The target is a bacterial Fe2+/Zn2+ uptake regulation protein.

Target sequence: MKEYSTVSRAKIIEYLMDNCDKTVSVSDISAYLKAGGHQVNASTIYRFMDKLVSENKVIKYVSETMKTAVYQYVDTGHQCSEHLHLKCVECGGITHLDCHFMDEIKEHIYSEHGFLLQCKNSIIYGVCKECSKL

Starting minibinder sequence: DDSMADVLIEMAEELLEELKNSEDGEDDEQFMEAFATLYPLAEKMAARGFMTPEQYKKFQSLFTEINALLEARQS

Computed backbone of the complex, before any changes:
């Protein structure tokens, strides 16, 4: 049995689930594990997160200007709808689009631009109303 | 579908296999800690709808087997 492999992985998954409505950094994960009495080096956390990304369990976001990777849990347990995500580049807030108007947008993009939009795991980046105040 | 529940099931399968190949008394504390961490997480995942009925049934079967082996090692 690897000393912290199973326990550490389980706690990372729990943290991702508890914070599924926003993005988290490796620093956030490391701080969470340390607060729970588990000191895991960053390279181990990165390796597990990259594995989860490659398996489509987590989405990785990387900004060219910030050069910081953040991650978000992919909610595949929802059987009724797929959501397009809005991510604020300033505060990191995530909003799920599940309104009827998105069906019209998808149809327009397909009919006019020949592109079948996949809303599952798709992200539109922008600035939320609160962050855009002058 | 590729959900995080599959990762948890894989971790439970690894734990069961390691336990089966371990000598009685060897690493019992680590096995018990891993079991005590995985089980509540699986229940939380199921309660939040992140686990299909098939995945939950498989996880419960693995838990029953792991628990039986851990109990047997205490005797």
């Amino acid at each position: 049995m690897k000393e912290y492999s199973t326990v550490s992985r389980a706690k990372i998954i729990e943290y991702l689930m508890d914070n599924c409505d926003k993005t988290v950094s490796v620093s956030d994960i490391s701080a969470y594990l340390k607060a729970g009495g588990h000191q895991v080096n960053a390279s181990t956390i990165y390796r597990f997160m990259d594995k989860l990304v490659s398996e489509n369990k987590v989405i990785k976001y990387v900004s060219e200007t910030m050069k910081t990777a953040v991650y978000q849990y992919v909610d595949t347990g929802h059987q009724c709808s797929e959501h397009l995500h809005l991510k604020c580049v300033e505060c990191g807030g995530i909003t799920h689009l599940d309104c009827h108007f998105m069906d019209e947008i998808k149809e327009h993009i397909y009919s006019e631009h020949g592109f079948l939009l996949q809303c599952k795991n798709s992200i539109i980046y922008g600035v939320c109303k609160e962050c855009s105040k002058l | 579908d590729d959900s995080m529940a599959d990762v948890l099931i894989e971790m439970a399968e690894e734990l069961l296999e390691e336990l089966k190949n371990s000598e009685d008394g060897e690493d019992d504390e680590q096995f018990m800690e891993a079991f005590a961490t995985l089980y509540p997480l699986a229940e939380k995942m199921a309660a939040r709808g992140f686990m299909t009925p098939e995945q939950y049934k498989k996880f419960q079967s693995l838990f029953t087997e792991i628990n039986a082996l851990l109990e047997a090692r205490q005797s």

All structures and outcomes described here are computed predictions that have not been tested experimentally.

The binder mutant Ser3Arg+Lys44Met receives a neutral verdict on predicted binding. Ser3 only grazes target Lys57 and Thr76, whereas Arg3 makes a backbone hydrogen bond to Thr76. Met44 still packs against target Met17 but, being uncharged, gives up the salt bridges to Glu14 and Asp18. Gain and loss may offset each other, and the starting design remains the parent.

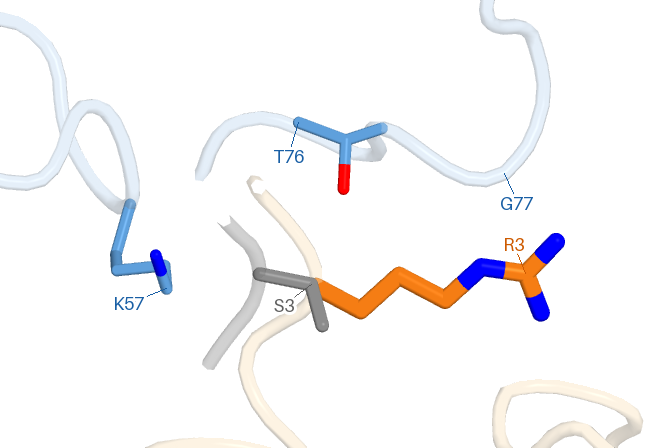
Ser3Arg is shown near target Lys57, Thr76 and Gly77, with the old side chain gray, the new one orange and target residues blue. Only one of the repeated predictions is pictured each time, with dashes for its possible hydrogen bonds; the description keeps to bonds found in a majority of the models.

Consider Glu14Pro+Glu33Leu, which is predicted to worsen binding greatly. Pro14 loses the salt bridge to target Arg9, and Leu33 scarcely reaches target Val7, against which the glutamate rested. Binder Met4 and Leu8 also lose contact with target Leu52 and Ile13, respectively. Proline lacks a backbone amide hydrogen and may disturb the first helix, although its effect is not isolated.

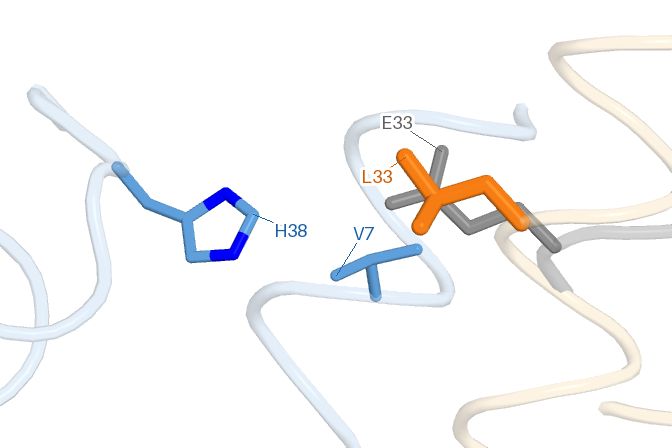
Glu33Leu is shown with target Val7 and His38.

A triple substitution in the binder, Glu18Ser+Phe50Met+Asn67Arg, strengthens predicted binding and becomes the parent. Loop residue Phe50 lay against target Met17, Tyr73 and Asp75, while the more flexible Met50 keeps only Met17. Position 18 trades a marginal contact with target Met1 for one with Glu3, and position 67, in the third helix, has no stable target contact in either form. These contacts do not explain the gain.

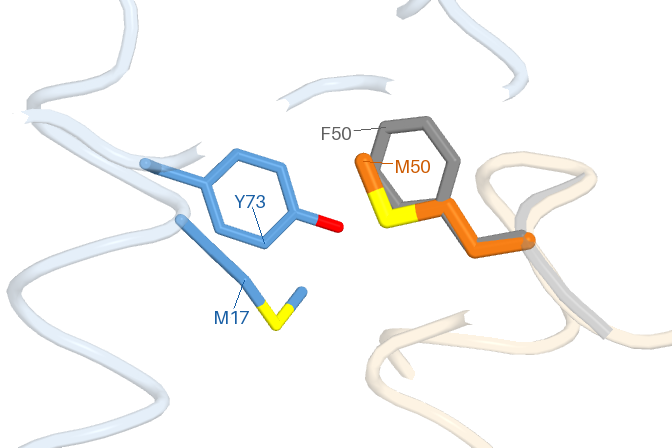
Phe50Met is shown with target Met17 and Tyr73, the old binder superimposed on the new pose.

The outcome of Phe31Met+Ala34Phe is a large loss of predicted binding. In the second helix, Ala34 sits against target Thr6. Phe34 reaches Val7 as well, but binder Met11 and Leu38 lose Thr6, and Thr37 loses Val7. The ring may prop apart closely fitting surfaces. Position 31 has no persistent target contact before or after, yet may share responsibility.

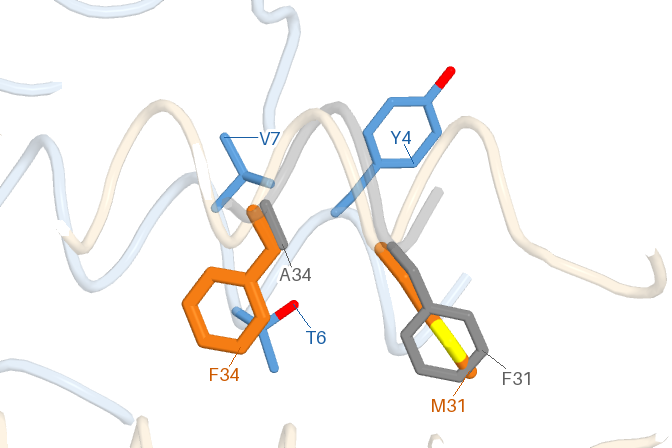
Ala34Phe and Phe31Met are shown with target Tyr4, Thr6 and Val7.

For Thr37Leu+Lys44Tyr, the computed verdict is detrimental. Leu37 keeps target Val7 and adds Lys11, while Tyr44 exchanges salt bridges with target Glu14 and Asp18 for packing against Met17. Binder Arg48 also loses its bridge to Asp18, and Met11 leaves target Thr6. New contacts from binder Gln30 and Glu33 to target Glu3 and His38 apparently do not compensate.

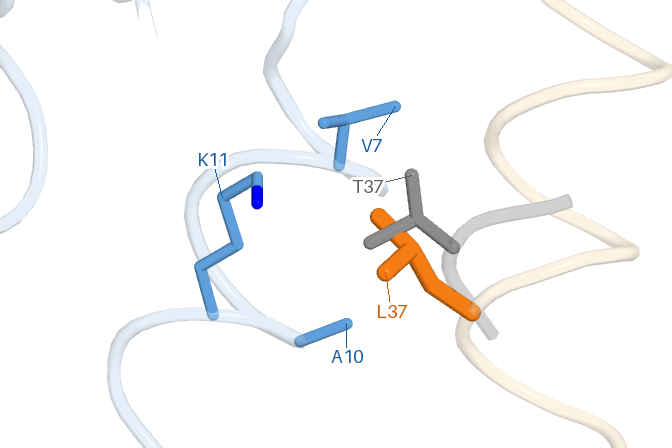
Thr37Leu is shown with target Val7, Ala10 and Lys11.

Consider Ala34Leu+Ala46Val, which is expected to weaken binding sharply. Leu34 adds target Val7 to its Thr6 contact, but binder Leu38 loses Thr6 and Leu8 loses target Ile13. Neither residue at position 46 engages the target consistently. The resemblance to the Phe34 mutant suggests that position 34 has little room, although both mutants carry a second substitution.

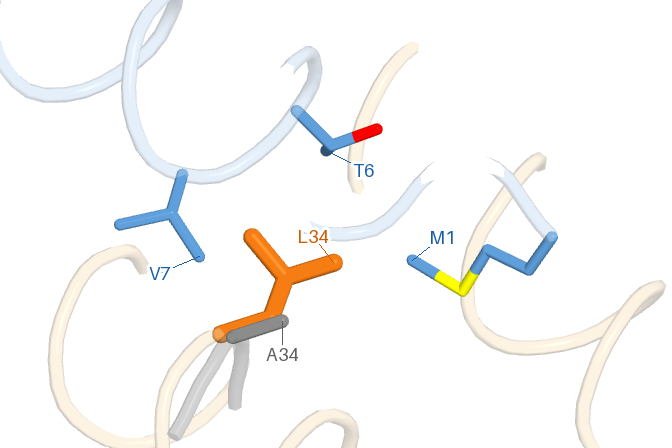
Ala34Leu is shown with target Met1, Thr6 and Val7.

In the binder's first helix, Glu10Asp+Ser18His leaves predicted binding about as it is. The shorter Asp10 loses a salt bridge to target Lys51 but also escapes the like charge of Glu55, so the effects may cancel. His18 packs against target Lys2, where serine only brushed Glu3. Neither substitution is retained.

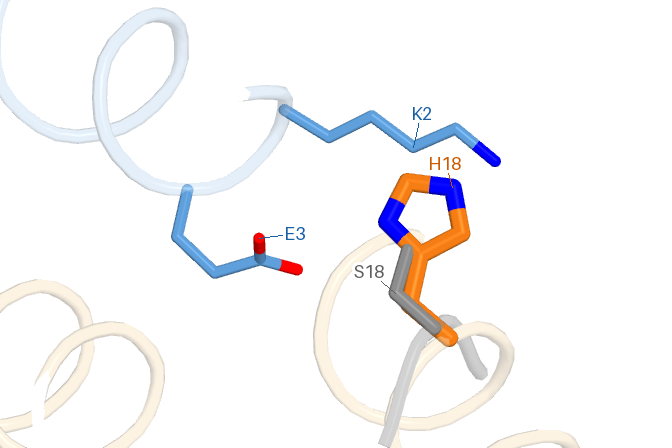
Ser18His is shown with target Lys2 and Glu3.

The outcome of Met11His+Phe31Met+Glu43Phe is a steep fall in predicted binding. In the parent, Met11 nestles against target Thr6, Arg9 and Ala10, while Phe31 and Glu43 make no lasting target contact. The mutant cannot be placed reliably on the target, so its contacts are unknown. A rigid, polar histidine may fit poorly in methionine's place, but the three effects cannot be separated.

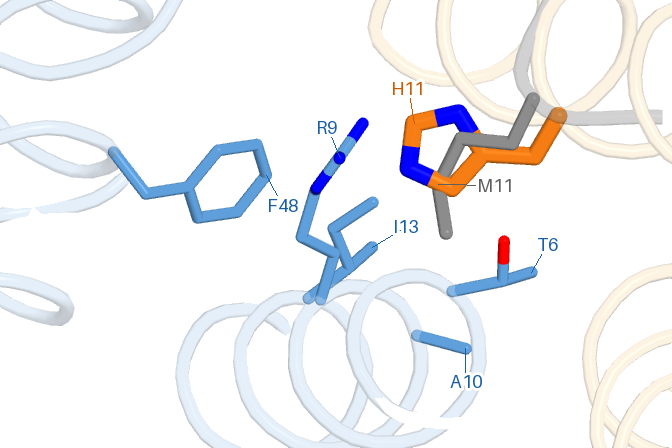
Met11His is shown with target Thr6, Arg9, Ala10, Ile13 and Phe48.

For Asp27Leu+Glu43Gln, the computed verdict is inconsequential. From positions that had no stable target contact, Leu27 in a loop grazes target Glu3 and Gln43 packs against Tyr110. Binder Lys44 and Arg48 also reach target Glu107, while Leu38 loses target Thr6. The added contacts bring no net benefit, and the parent is unchanged.

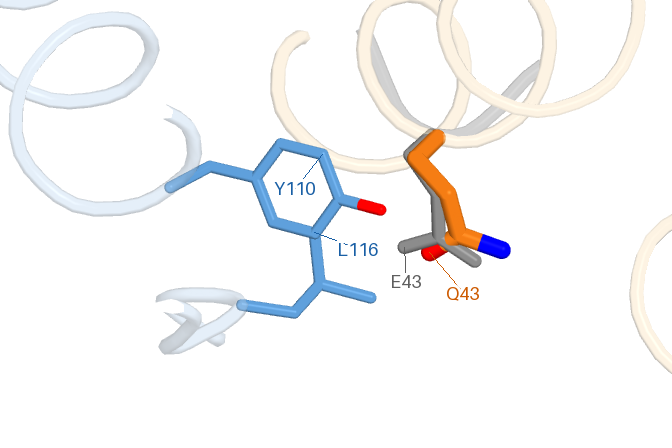
Glu43Gln is shown with target Tyr110 and Leu116, the old binder superimposed on the new pose.

Consider Met11Leu+Lys44Asn, which is predicted to leave binding much the same. Leu11 keeps target Arg9 and Ala10 but not Thr6, and binder Val7 gains target Phe48, suggesting that another hydrophobic side chain can serve at position 11. Asn44 loses the salt bridges to target Glu14 and Asp18, which again appear dispensable. The parent is kept.

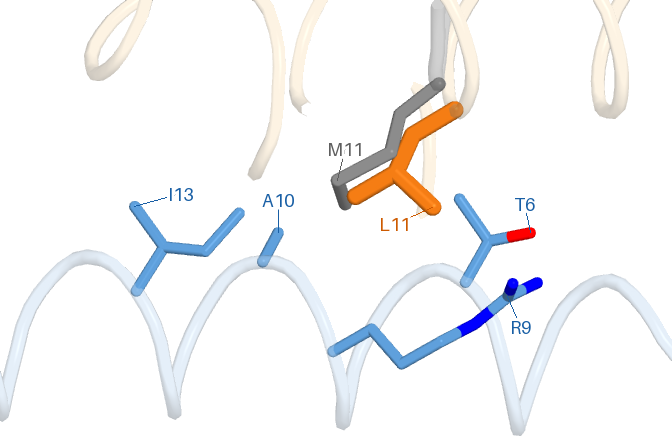
Met11Leu is shown with target Thr6, Arg9, Ala10 and Ile13.

At the binder's N terminus and second helix, Asp1Ser+Met45Val strengthens predicted binding and is carried forward. Position 1 has no steady partner in either form, and the compact Val45 packs against target Met17 as methionine did. Elsewhere, binder Asp6 gains a salt bridge to target Lys57, and Arg48 loses one to target Asp18. The binder may seat slightly differently, but neither substitution can be credited alone.

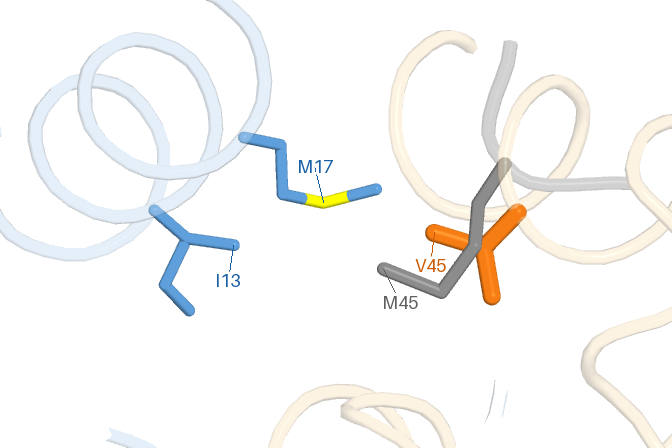
Met45Val is shown with target Ile13 and Met17.

The outcome of Asp2Gly+Leu15His+Glu26Lys is a loss of predicted binding relative to the new parent. Gly2 preserves the backbone hydrogen bond to target Lys57, and positions 15 and 26 form no stable target contact before or after. The interface contacts offer no explanation.

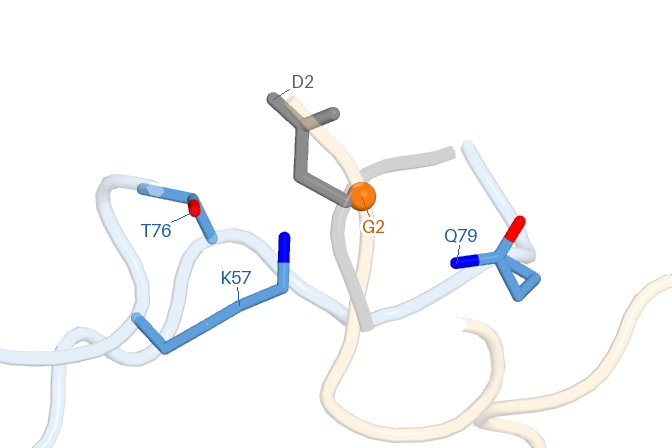
Asp2Gly is shown with target Lys57, Thr76 and Gln79.

For Leu15His+Asp28Leu, the computed verdict is detrimental. Neither position holds the target in parent or mutant, and binder Lys44 gains a contact with target Glu107. Because this mutant and the preceding one share Leu15His, leucine may support the binder's own fold better than polar histidine, though the substitution is not tested alone.

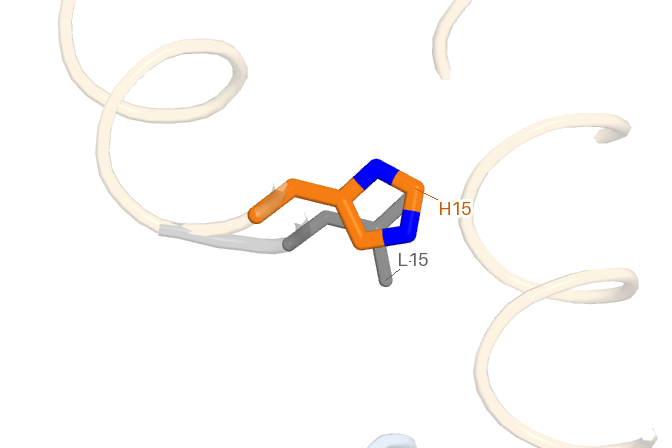
Leu15His is shown with no target residue near enough to draw.

Consider Glu26Lys+Glu43Ala, which is expected to have little effect on binding. Loop position 26 still lacks a stable target contact after the charge reversal. Ala43 cannot form the hydrogen bond that Glu43 makes to target Tyr110, so that bond seems to contribute little. The parent stays in place.

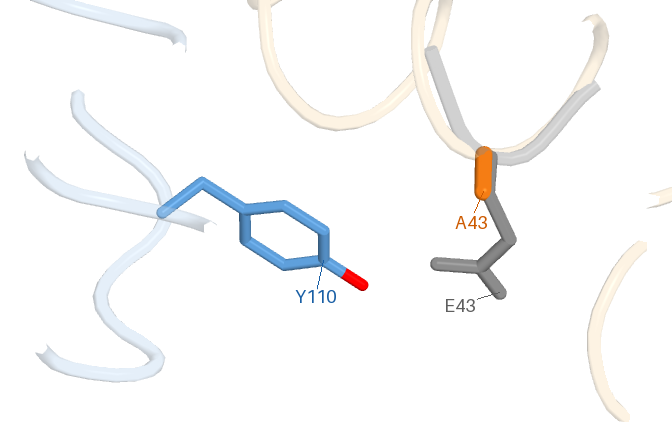
Glu43Ala is shown with target Tyr110.

In the binder's second helix, Lys44Trp+Ala46Val weakens predicted binding. Trp44 replaces the salt bridge to target Glu14 with packing against Met17, and Val46 loses alanine's faint contact with target Leu116. Since mutants with methionine or asparagine at position 44 are tolerated and those with tyrosine or tryptophan are not, aromatic bulk is a likelier problem than lost charge. Ala46Val, also present in an earlier unfavorable mutant, could equally contribute.

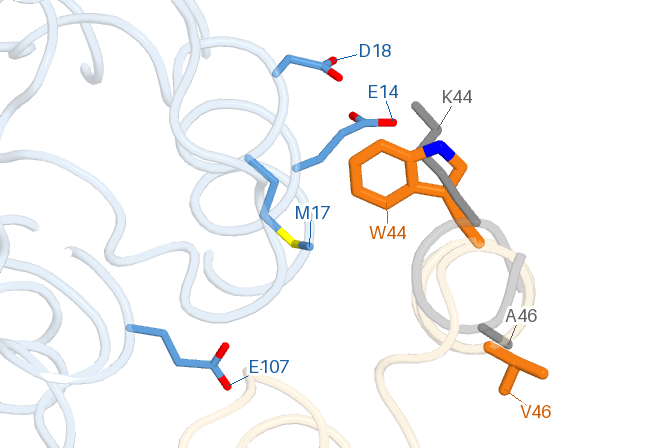
Lys44Trp and Ala46Val are shown with target Glu14, Met17, Asp18 and Glu107.

The outcome of Ala34Gly+Leu41Gln+Ala47Glu is a large loss of modelled binding. Ala34 packs against target Glu3 and Thr6 in this parent, whereas glycine, a poor helix former, only skims Thr6 and Val7. Leu41 covers target Ala10, Ile13 and Glu14; Gln41 adds a hydrogen bond to the Ala10 backbone but gives up Ile13. Glu47 loses alanine's contact with target Tyr110, and binder Met50 leaves target Met17. The combined loss of nonpolar packing is a plausible cause.

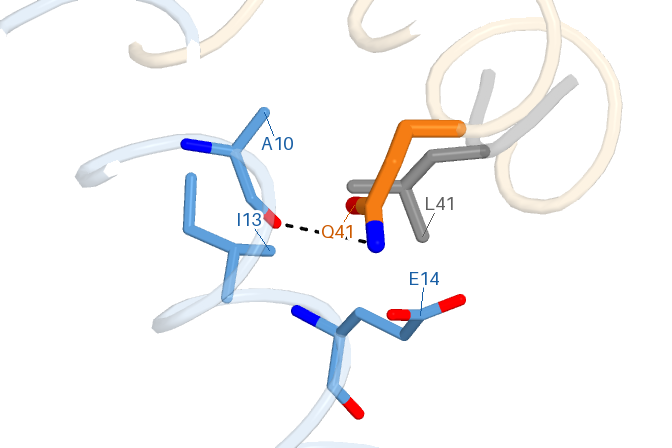
Leu41Gln is shown with target Ala10, Ile13 and Glu14.

For Phe31Met+Leu41Glu+Arg48Gly, the computed verdict is detrimental. Glu41 loses target Ala10 and Ile13 and brings a negative charge near Glu14 and Asp18. Met31 loses phenylalanine's contact with target Glu3, and Gly48 loses arginine's salt bridge to target Glu107. The binder shifts, its Glu33 now pairing with target Lys11 and His38. Charge repulsion and lost packing may both contribute.

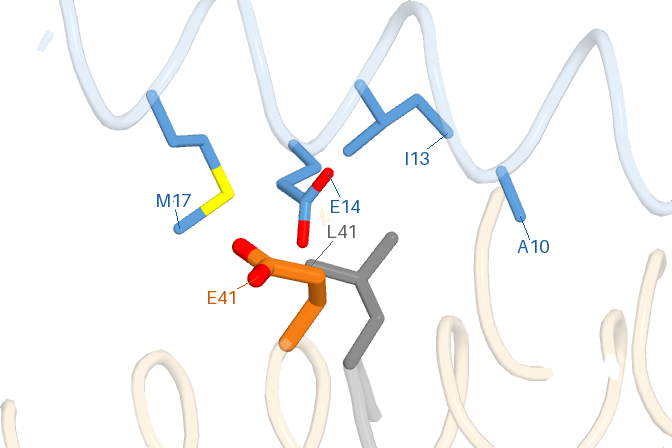
Leu41Glu is shown with target Ala10, Ile13, Glu14 and Met17.

The best design carries Asp1Ser+Glu18Ser+Met45Val+Phe50Met+Asn67Arg. It is predicted to bind far better than the starting design, and its interface is modelled with confidence.

Final sequence: SDSMADVLIEMAEELLESLKNSEDGEDDEQFMEAFATLYPLAEKVAARGMMTPEQYKKFQSLFTEIRALLEARQS

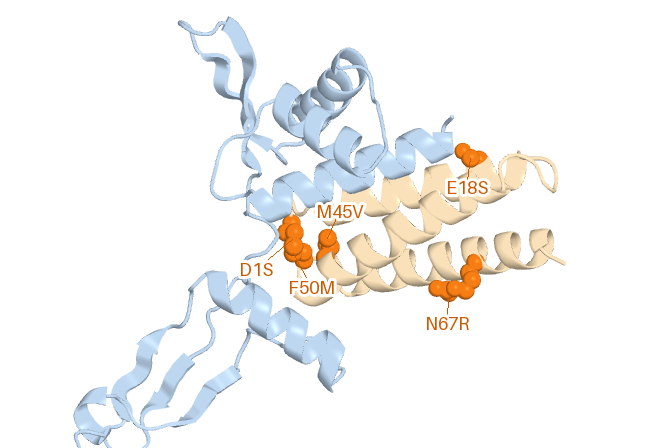
The final complex is shown with the target pale blue, the binder pale orange and side chains that differ from the start as orange spheres.

The predictions favor a closely fitting, largely nonpolar face against the target's N-terminal helix. On the binder, this means methionine or leucine at position 11 against target Arg9 and Ala10, a small alanine at 34 and leucine at 38 against target Thr6, leucine at 41 over target Ala10 and Ile13, and Val45 and Met50 against target Met17. Binder Met4 and Val7 extend this face to target Tyr73, Leu52 and Lys57. Around it, binder Asp6, Glu14 and Arg48 pair with the opposite charges of target Lys57, Arg9 and Glu107, whereas the polar contacts of binder positions 10, 43 and 44 appear replaceable. Although substitutions are assessed only in combination, the predictions argue against proline at binder position 14, histidine at 11 or 15, bulky residues or glycine at 34, polar or acidic residues at 41, aromatic residues at 44 and valine at 46.